Changing a minibinder against bacterial single-stranded DNA-binding protein

Target, bacterial single-stranded DNA-binding protein: MRGLNKVMLIGHLGKDPEVPQLSNSTNKLAKFPLATSESYKDKSGQLITQTEWHNVVIWGNLADIASNYLKKGSHVYVEGKIRTRSYDKDGQKMWFTEIVADSFQMLDKKSDNEGGSNYDSEPQGQMSSQQSDVSNKNDDDDLPF

Starting binder: GRERVRELYFRILEAMVEIRDRAFGFAKYIIENSGSEELRREAREFVRAYHRAYVRNVVRVHEMYQRAMLEVQ

Folding the sequences together gives this model.
């Protein structure tokens, strides 16, 4: 019986991704808060909105893409898993939870270019990749697996 | 009611994830094992296109769910 640890989030970034400097690794890391909201009506018919904040972390080449293209207010779909960590602070064990992203997709529309241009050079609803169709490792960097 | 809407929502999301994972498994096999550069390129493009459509549809299903939950009791 293997467990399932799967998270799907649709929300907005609370601020630009942070790219902390890792002292012992060349592995890239990006972090950002992501807000998700849910609404319902109470018994009096009043709309109630509840917002949950998630600590999203992204590793590797995907972190570069996130830091280059996401900003405060960006609308994204994030898929990944929950990871809970602990650390010691003043003799007490502290806990925090992260969402480790396996992939993300930008959901923002490119309104400035939709007016009447059919250029093939720019529209991206996803991670951008550089052109060349030659099979190489960079061509695989934007795959969700 | 609300429980029925929620049940259908989770069932469709589960199905969408499973189908996508199977499609990606097939494409990944081709990317890793085909001797045809053209077929491997086609498999990569399939994955990119499928993933975009999958996310769009997840967003659409979620939006319908949110509206439906506001209408039912």
């Amino acid at each position: 019986m293997r467990g399932l640890n799967k998270v799907m989030l649709i929300g907005h970034l609370g601020k630009d991704p942070e790219v902390p400097q890792l002292s012992n690794s060349t592995n890239k890391l990006a972090k950002f808060p992501l807000a998700t909201s849910e609404s319902y009506k109470d018994k009096s018919g009043q709309l109630i909105t509840q917002t949950e904040w998630h600590n999203v972390v992204i590793w590797g080449n995907l972190a570069d893409i996130a830091s280059n293209y996401l900003k405060k207010g960006s609308h994204v779909y994030v898929e990944g898993k929950i990871r809970t960590r602990s650390y010691d602070k003043d003799g007490q064990k502290m806990w925090f939870t992260e969402i480790v992203a396996d992939s993300f997709q930008m959901l923002d529309k490119k309104s400035d270019n939709e007016g009447g241009s059919n250029y093939d050079s720019e529209p991206q609803g996803q991670m951008s990749s550089q052109q060349s169709d030659v099979s190489n490792k960079n061509d695989d960097d934007d795959l969700p697996f | 009611g609300r429980e029925r809407v929620r049940e259908l929502y989770f069932r469709i999301l589960e199905a969408m994830v499973e189908i996508r994972d199977r499609a990606f498994g097939f494409a990944k096999y081709i990317i890793e094992n085909s001797g045809s550069e053209e077929l491997r390129r086609e498999a990569r493009e399939f994955v990119r296109a499928y993933h975009r459509a999958y996310v769009r549809n997840v967003v659409r299903v979620h939006e319908m769910y949110q509206r439906a939950m506001l209408e039912v009791q």

All structures and effects described here came from computational prediction rather than measurement, and real binding may differ.

Once R41S was made in the binder's second helix, binding was expected to stay level with that of the starting sequence. R41 had only grazed target D133, and serine made no lasting contact. The opposite charges apparently contributed little, and the starting design remained the parent sequence, on which the next variant was built.

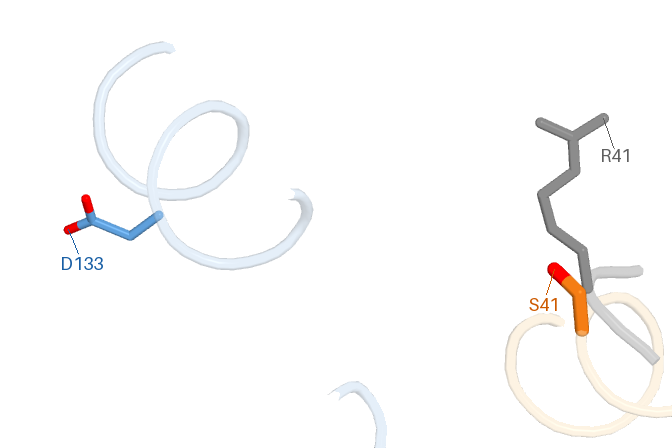
R41S near target D133, with the old side chain in gray, the new one in orange and the target residue in blue. Here and below, any dashes link polar atoms that lie close in one sampled model; the description keeps to bonds found in a majority of the models.

The R52A variant was predicted to bind about as well as the parent sequence. R52, in the second helix, had brushed target Q105 and Q126. The alanine variant could not be placed reliably on the target, so its contacts offered no explanation. The change was not kept.

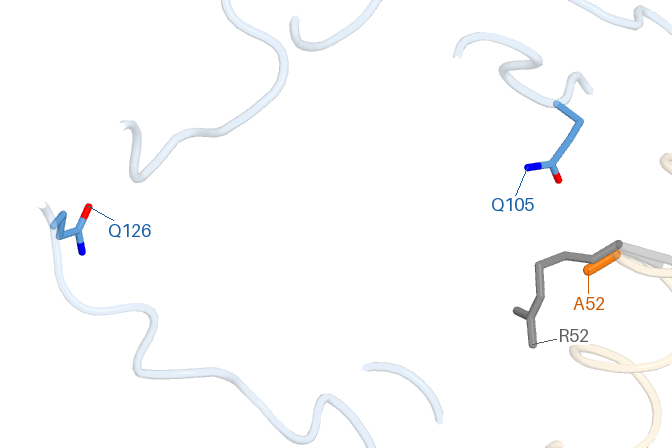
R52A with target Q105 and Q126.

H51W appeared in the model to improve binding greatly. In the middle of the second helix, H51 had rested against only target P144, in the C-terminal tail. Tryptophan kept that contact, reached the target's strand residues Y77, E79 and S103, and formed a hydrogen bond to Q105. Its indole ring offers a broader surface than histidine while still carrying a hydrogen bond donor, which probably helped it span the space between tail and strands. This variant became the parent sequence.

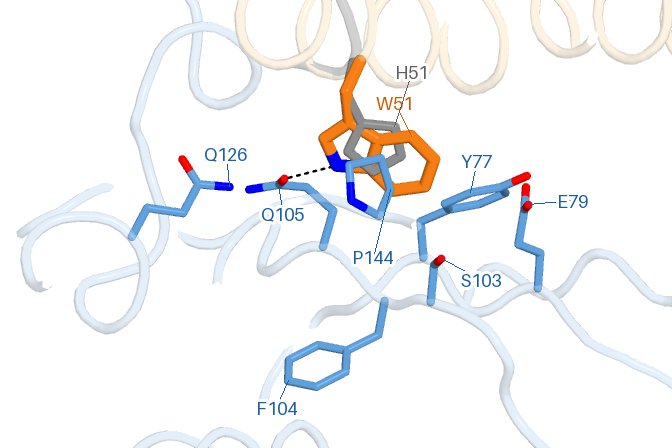
H51W with target Y77, E79, S103, Q105 and P144.

The paired changes F24A and V58S severely compromised predicted affinity. F24, in the first helix, had lain against target P144 and F145, while V58, in the second, had covered target M8 and Y77. The variant had no dependable binding geometry. Removing nonpolar surface from two patches was a plausible cause, although the loss could not be divided between the changes. Both were discarded.

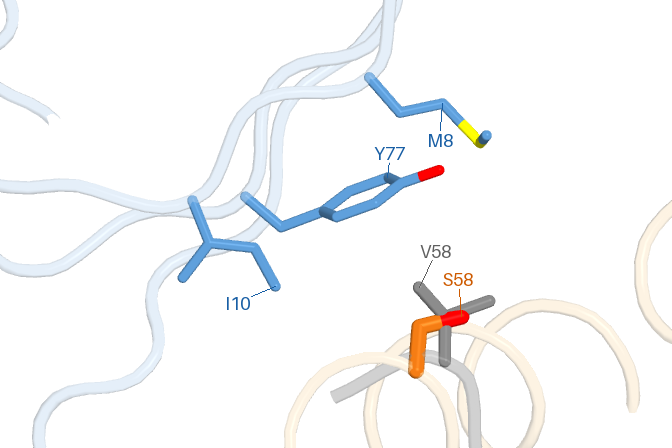
V58S with target M8, I10 and Y77.

With Y54F and R56A in the second helix, binding was expected to match that of the parent sequence. Y54 had packed against target Y77 and formed hydrogen bonds to Y77 and E79. Phenylalanine, lacking the hydroxyl, kept only the packing, and binder position 56 had no steady partner before or after. The ring at position 54 therefore seemed more important than its hydrogen bonds. Neither change was carried forward.

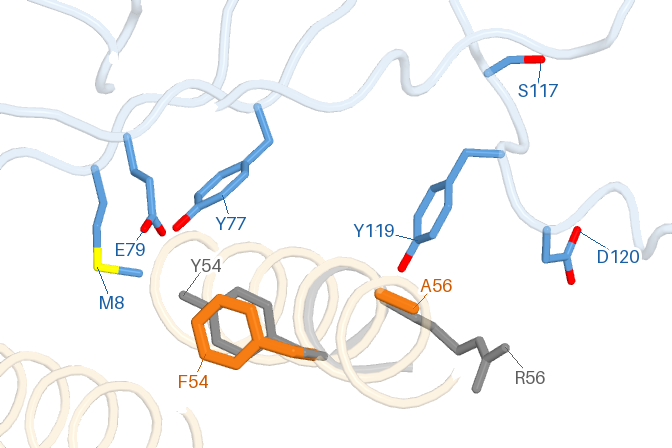
Y54F and R56A with target residues including M8, Y77 and E79.

The E14A variant was computed to bind about as avidly as the parent sequence. Neither glutamate nor alanine at this first-helix position engaged the target consistently, and both suit a helix, so there was probably little to gain or lose. The parent sequence was retained.

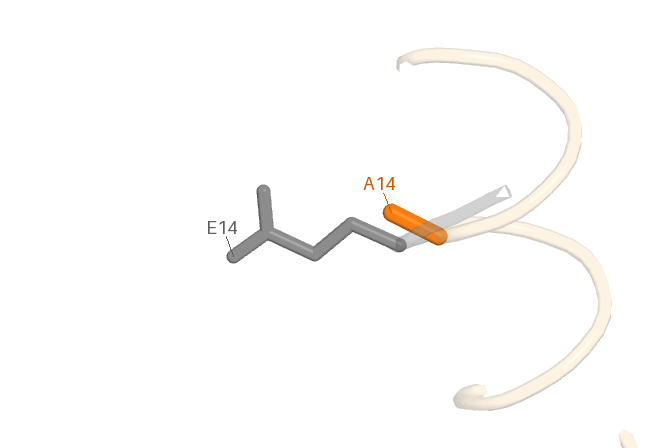
E14A, with no target residue near enough to be drawn.

L13V appeared to have no effect on predicted binding. L13, in the first helix, had only skimmed target M8, whereas valine packed against it. Elsewhere, binder V58 lost its contact with M8, and binder Y54 lost its hydrogen bond to target E79. The gain and losses may have offset one another, and the change was not adopted.

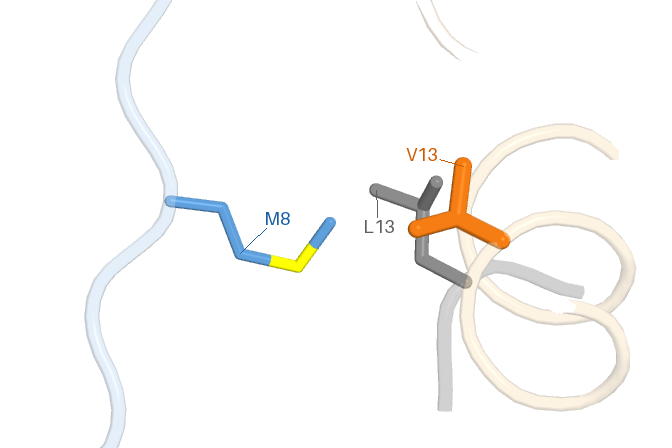
L13V beside target M8.

The L70M change lowered predicted affinity. Near the end of the second helix, L70 had sat against target S39 and Y40. Methionine kept S39 but exchanged Y40 for target K41 and L47, while binder I31 gained a contact with target F145. Touching more residues did not help, perhaps because branched leucine fitted the Y40 ring better than a flexible methionine fitted its new neighbors. Leucine stayed.

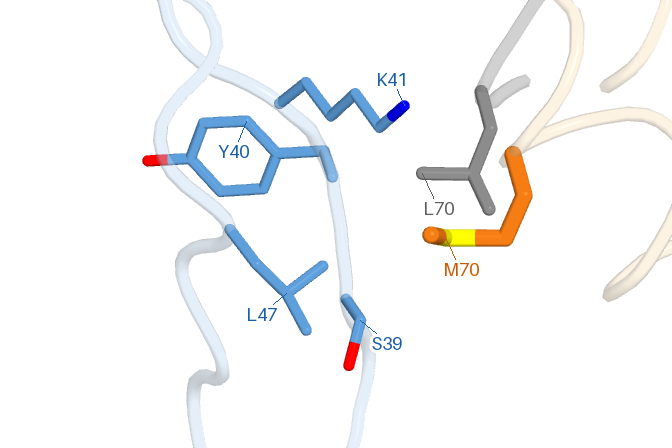
L70M with target S39, Y40, K41 and L47.

Once V55Y and V58F were introduced, binding was expected to fall far below that of the parent sequence. The valines lay a turn apart in the second helix and both touched target Y77, with V55 also meeting target Q105 and V58 meeting target M8. No reliable complex emerged for the variant. Two aromatic rings may have overcrowded the surface around Y77, though either alone might have been responsible. The pair was rejected.

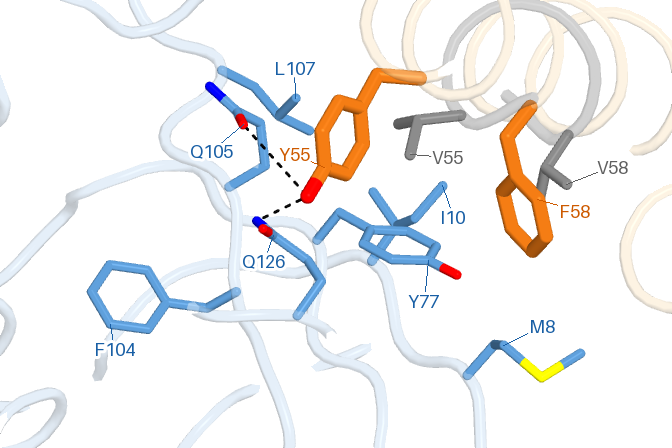
V55Y and V58F with target M8, I10, Y77, Q105 and L107.

The variant carrying R52K and V59L was predicted to bind less avidly than the parent sequence. In the model of that parent, R52 formed a salt bridge with target E122, and lysine preserved it. Leucine at position 59 kept valine's contact with target L107 and added target I10. These contacts did not explain the decline, and neither change was kept.

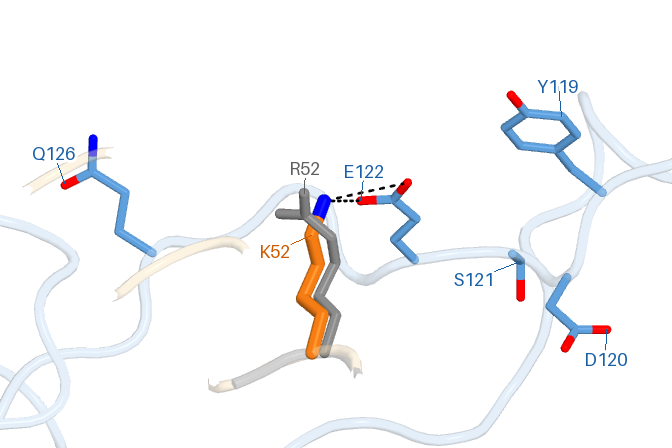
R52K with target residues including Y119, E122 and Q126.

Y54N and V59W together appeared to impair modelled binding severely. Y54 had supplied packing and hydrogen bonding at target Y77, along with a bond to E79, and V59 had rested on target L107. The variant could not be positioned with confidence. Loss of the ring at position 54, excess bulk at position 59, or both could have disrupted the fit against the target. The parent sequence stood.

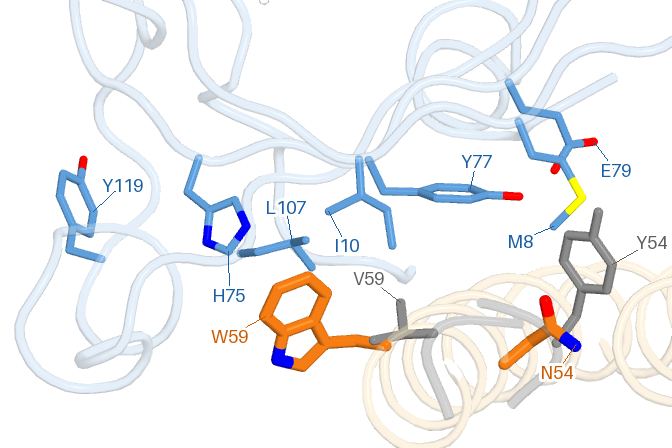
Y54N and V59W with target I10, H75, Y77, E79 and L107.

The R48H and E63Y changes, both in the second helix, spared predicted affinity. R48 had formed salt bridges with D139 and D142 in the target's acidic tail and a hydrogen bond to the D139 backbone. Histidine lost these but still packed against target D142 and L143, while binder position 63 made no stable contact in either form. The salt bridges thus seemed dispensable, possibly because water competes strongly for exposed charges. The changes were not adopted.

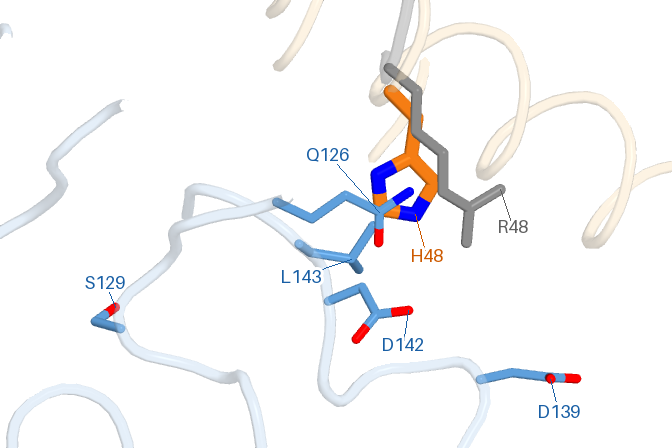
R48H with target residues including D139, D142 and L143.

When W51H was combined with R56A, binding was expected to decrease sharply relative to the parent sequence. The reversion removed the indole that had joined target P144 to the strand surface around Y77 and Q105, and the model found no convincing arrangement for the complex. R56 had no regular partner and its replacement had been tolerated alongside Y54F, so W51H was the likelier cause. The variant was dropped.

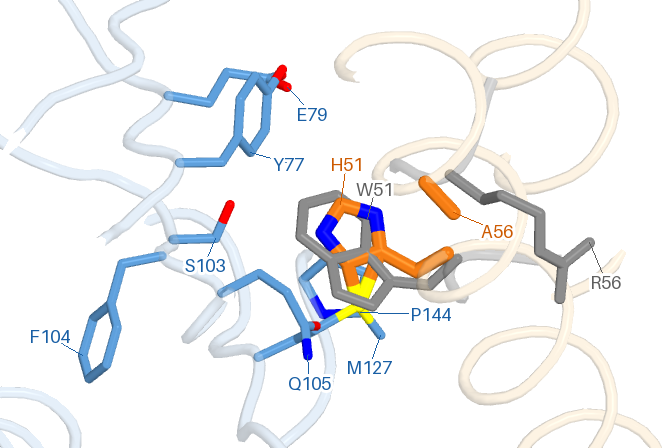
W51H and R56A with target Y77, E79, S103, Q105 and P144.

The variant with W51H and V72L was predicted to bind far less avidly than the parent sequence. V72 lay in the binder's terminal loop without a lasting target contact, and the variant's placement was again uncertain. Two large losses sharing W51H pointed toward the missing tryptophan packing and its hydrogen bond to target Q105. Neither change was retained.

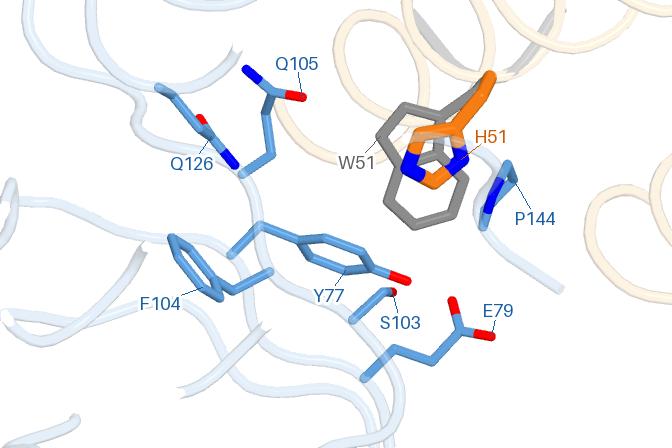
W51H with target Y77, E79, S103, Q105 and P144.

W51H together with V55I appeared to leave predicted binding about the same. Histidine touched only target P144, while isoleucine met target Y77 and Q105 as valine had. Binder Y65 gained packing against target E38, and binder Y54 lost its hydrogen bond to target E79. Tryptophan was therefore not required in every setting. The extra carbon of isoleucine may have compensated on the surface that W51 had covered, although the contacts did not establish this. The parent sequence was unchanged.

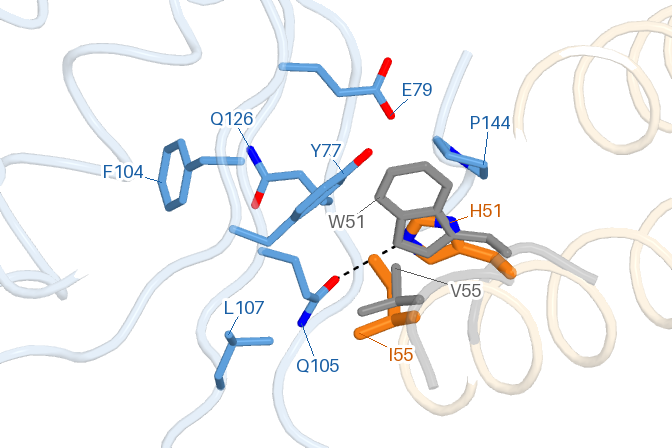
W51H and V55I with target Y77, E79, Q105 and P144.

The F10Q and V55I changes boosted predicted affinity. Position 10, in the binder's first helix, made no steady contact as either residue. I55 kept valine's partners, target Y77 and Q105, while binder W51 lost its packing on target E79 and S103 and binder Y54 lost its bond to E79. The contacts alone did not account for the gain. A slightly larger branched side chain may have filled the space at position 55 better, in keeping with the preceding variant, but a contribution from F10Q could not be excluded. Both changes entered the parent sequence.

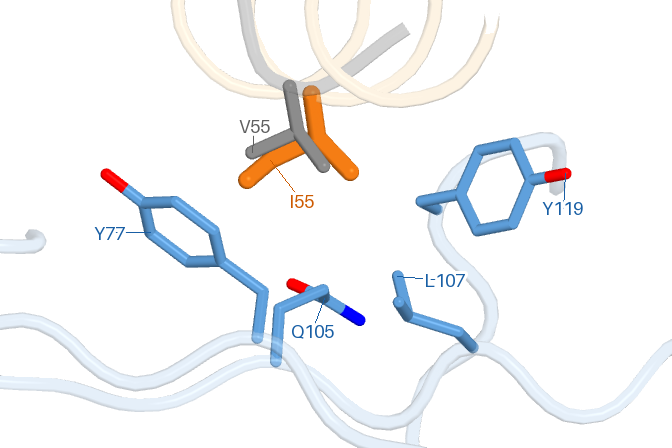
V55I with target Y77, Q105, L107 and Y119.

Once E14A and E42R were added, binding was expected to increase relative to the parent sequence. Neither position, one in each helix, held a target residue before or after, so direct contacts gave no explanation. Together the changes made the binder more positive, which might have favored association with the target's acidic tail. E14A alone had been neutral in an earlier parent, hinting at a role for E42R or the combination. This variant became the parent sequence.

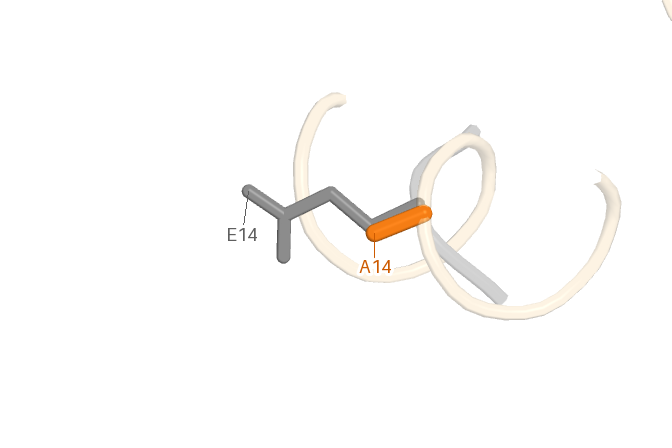
E14A, with no target residue within drawing distance.

The R2V variant was predicted to bind about as well as the parent sequence. R2, at the start of the first helix, had leaned against target Y40, and valine did not maintain that contact. This peripheral interaction seemed to add little, and the change was not kept.

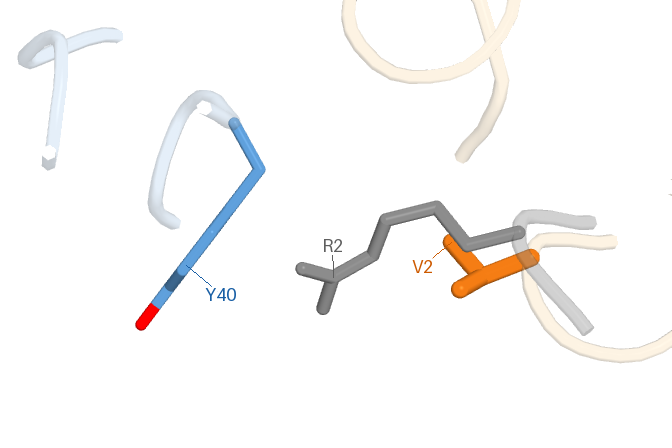
R2V beside target Y40.

The best design carried F10Q, E14A, E42R, H51W and V55I. It had a confidently modelled interface and was predicted to bind far better than the starting binder.

Final binder: GRERVRELYQRILAAMVEIRDRAFGFAKYIIENSGSEELRRRAREFVRAYWRAYIRNVVRVHEMYQRAMLEVQ

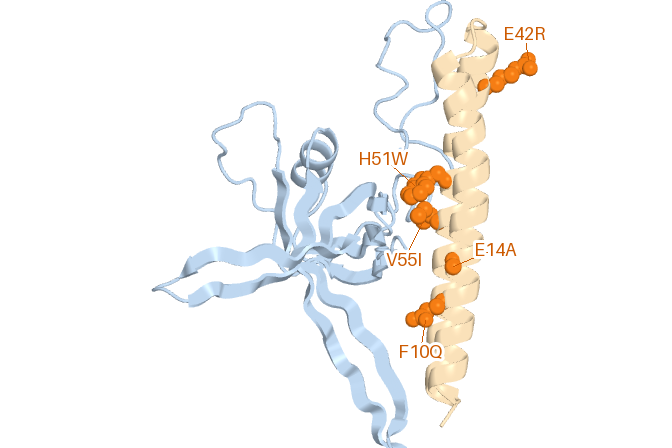
The final complex, with the target in pale blue, the binder in pale orange and the side chains that differ from the start as orange spheres.

The predictions favored a binder that covered the target's strands around Y77 and Q105 while also holding its tail. Tryptophan at binder position 51 touched both regions and gave the only large gain traced to a single change. Histidine could replace it only in the variant that also carried isoleucine at 55. Around it, the favored design had an aromatic ring at 54, whose hydroxyl seemed optional, isoleucine at 55, and compact valines at 58 and 59. Binder L13 and V17 covered target M8, and leucine was preferred to methionine at binder position 70, beside target Y40.

At the tail, binder F24, I31 and V47 presented nonpolar surface to the target segment from L143 to F145. Binder R44 and R48 paired with target D140 and D142, although the R48 salt bridges appeared replaceable, and a more positive overall charge may have helped. The predictions argued against reverting W51 while position 55 remained valine, stripping nonpolar surface from 24 and 58 together, placing aromatic rings at both 55 and 58, and enlarging 59 along with R52K or Y54N. A close fit at the center of the interface seemed to matter more than additional contacts at its edges.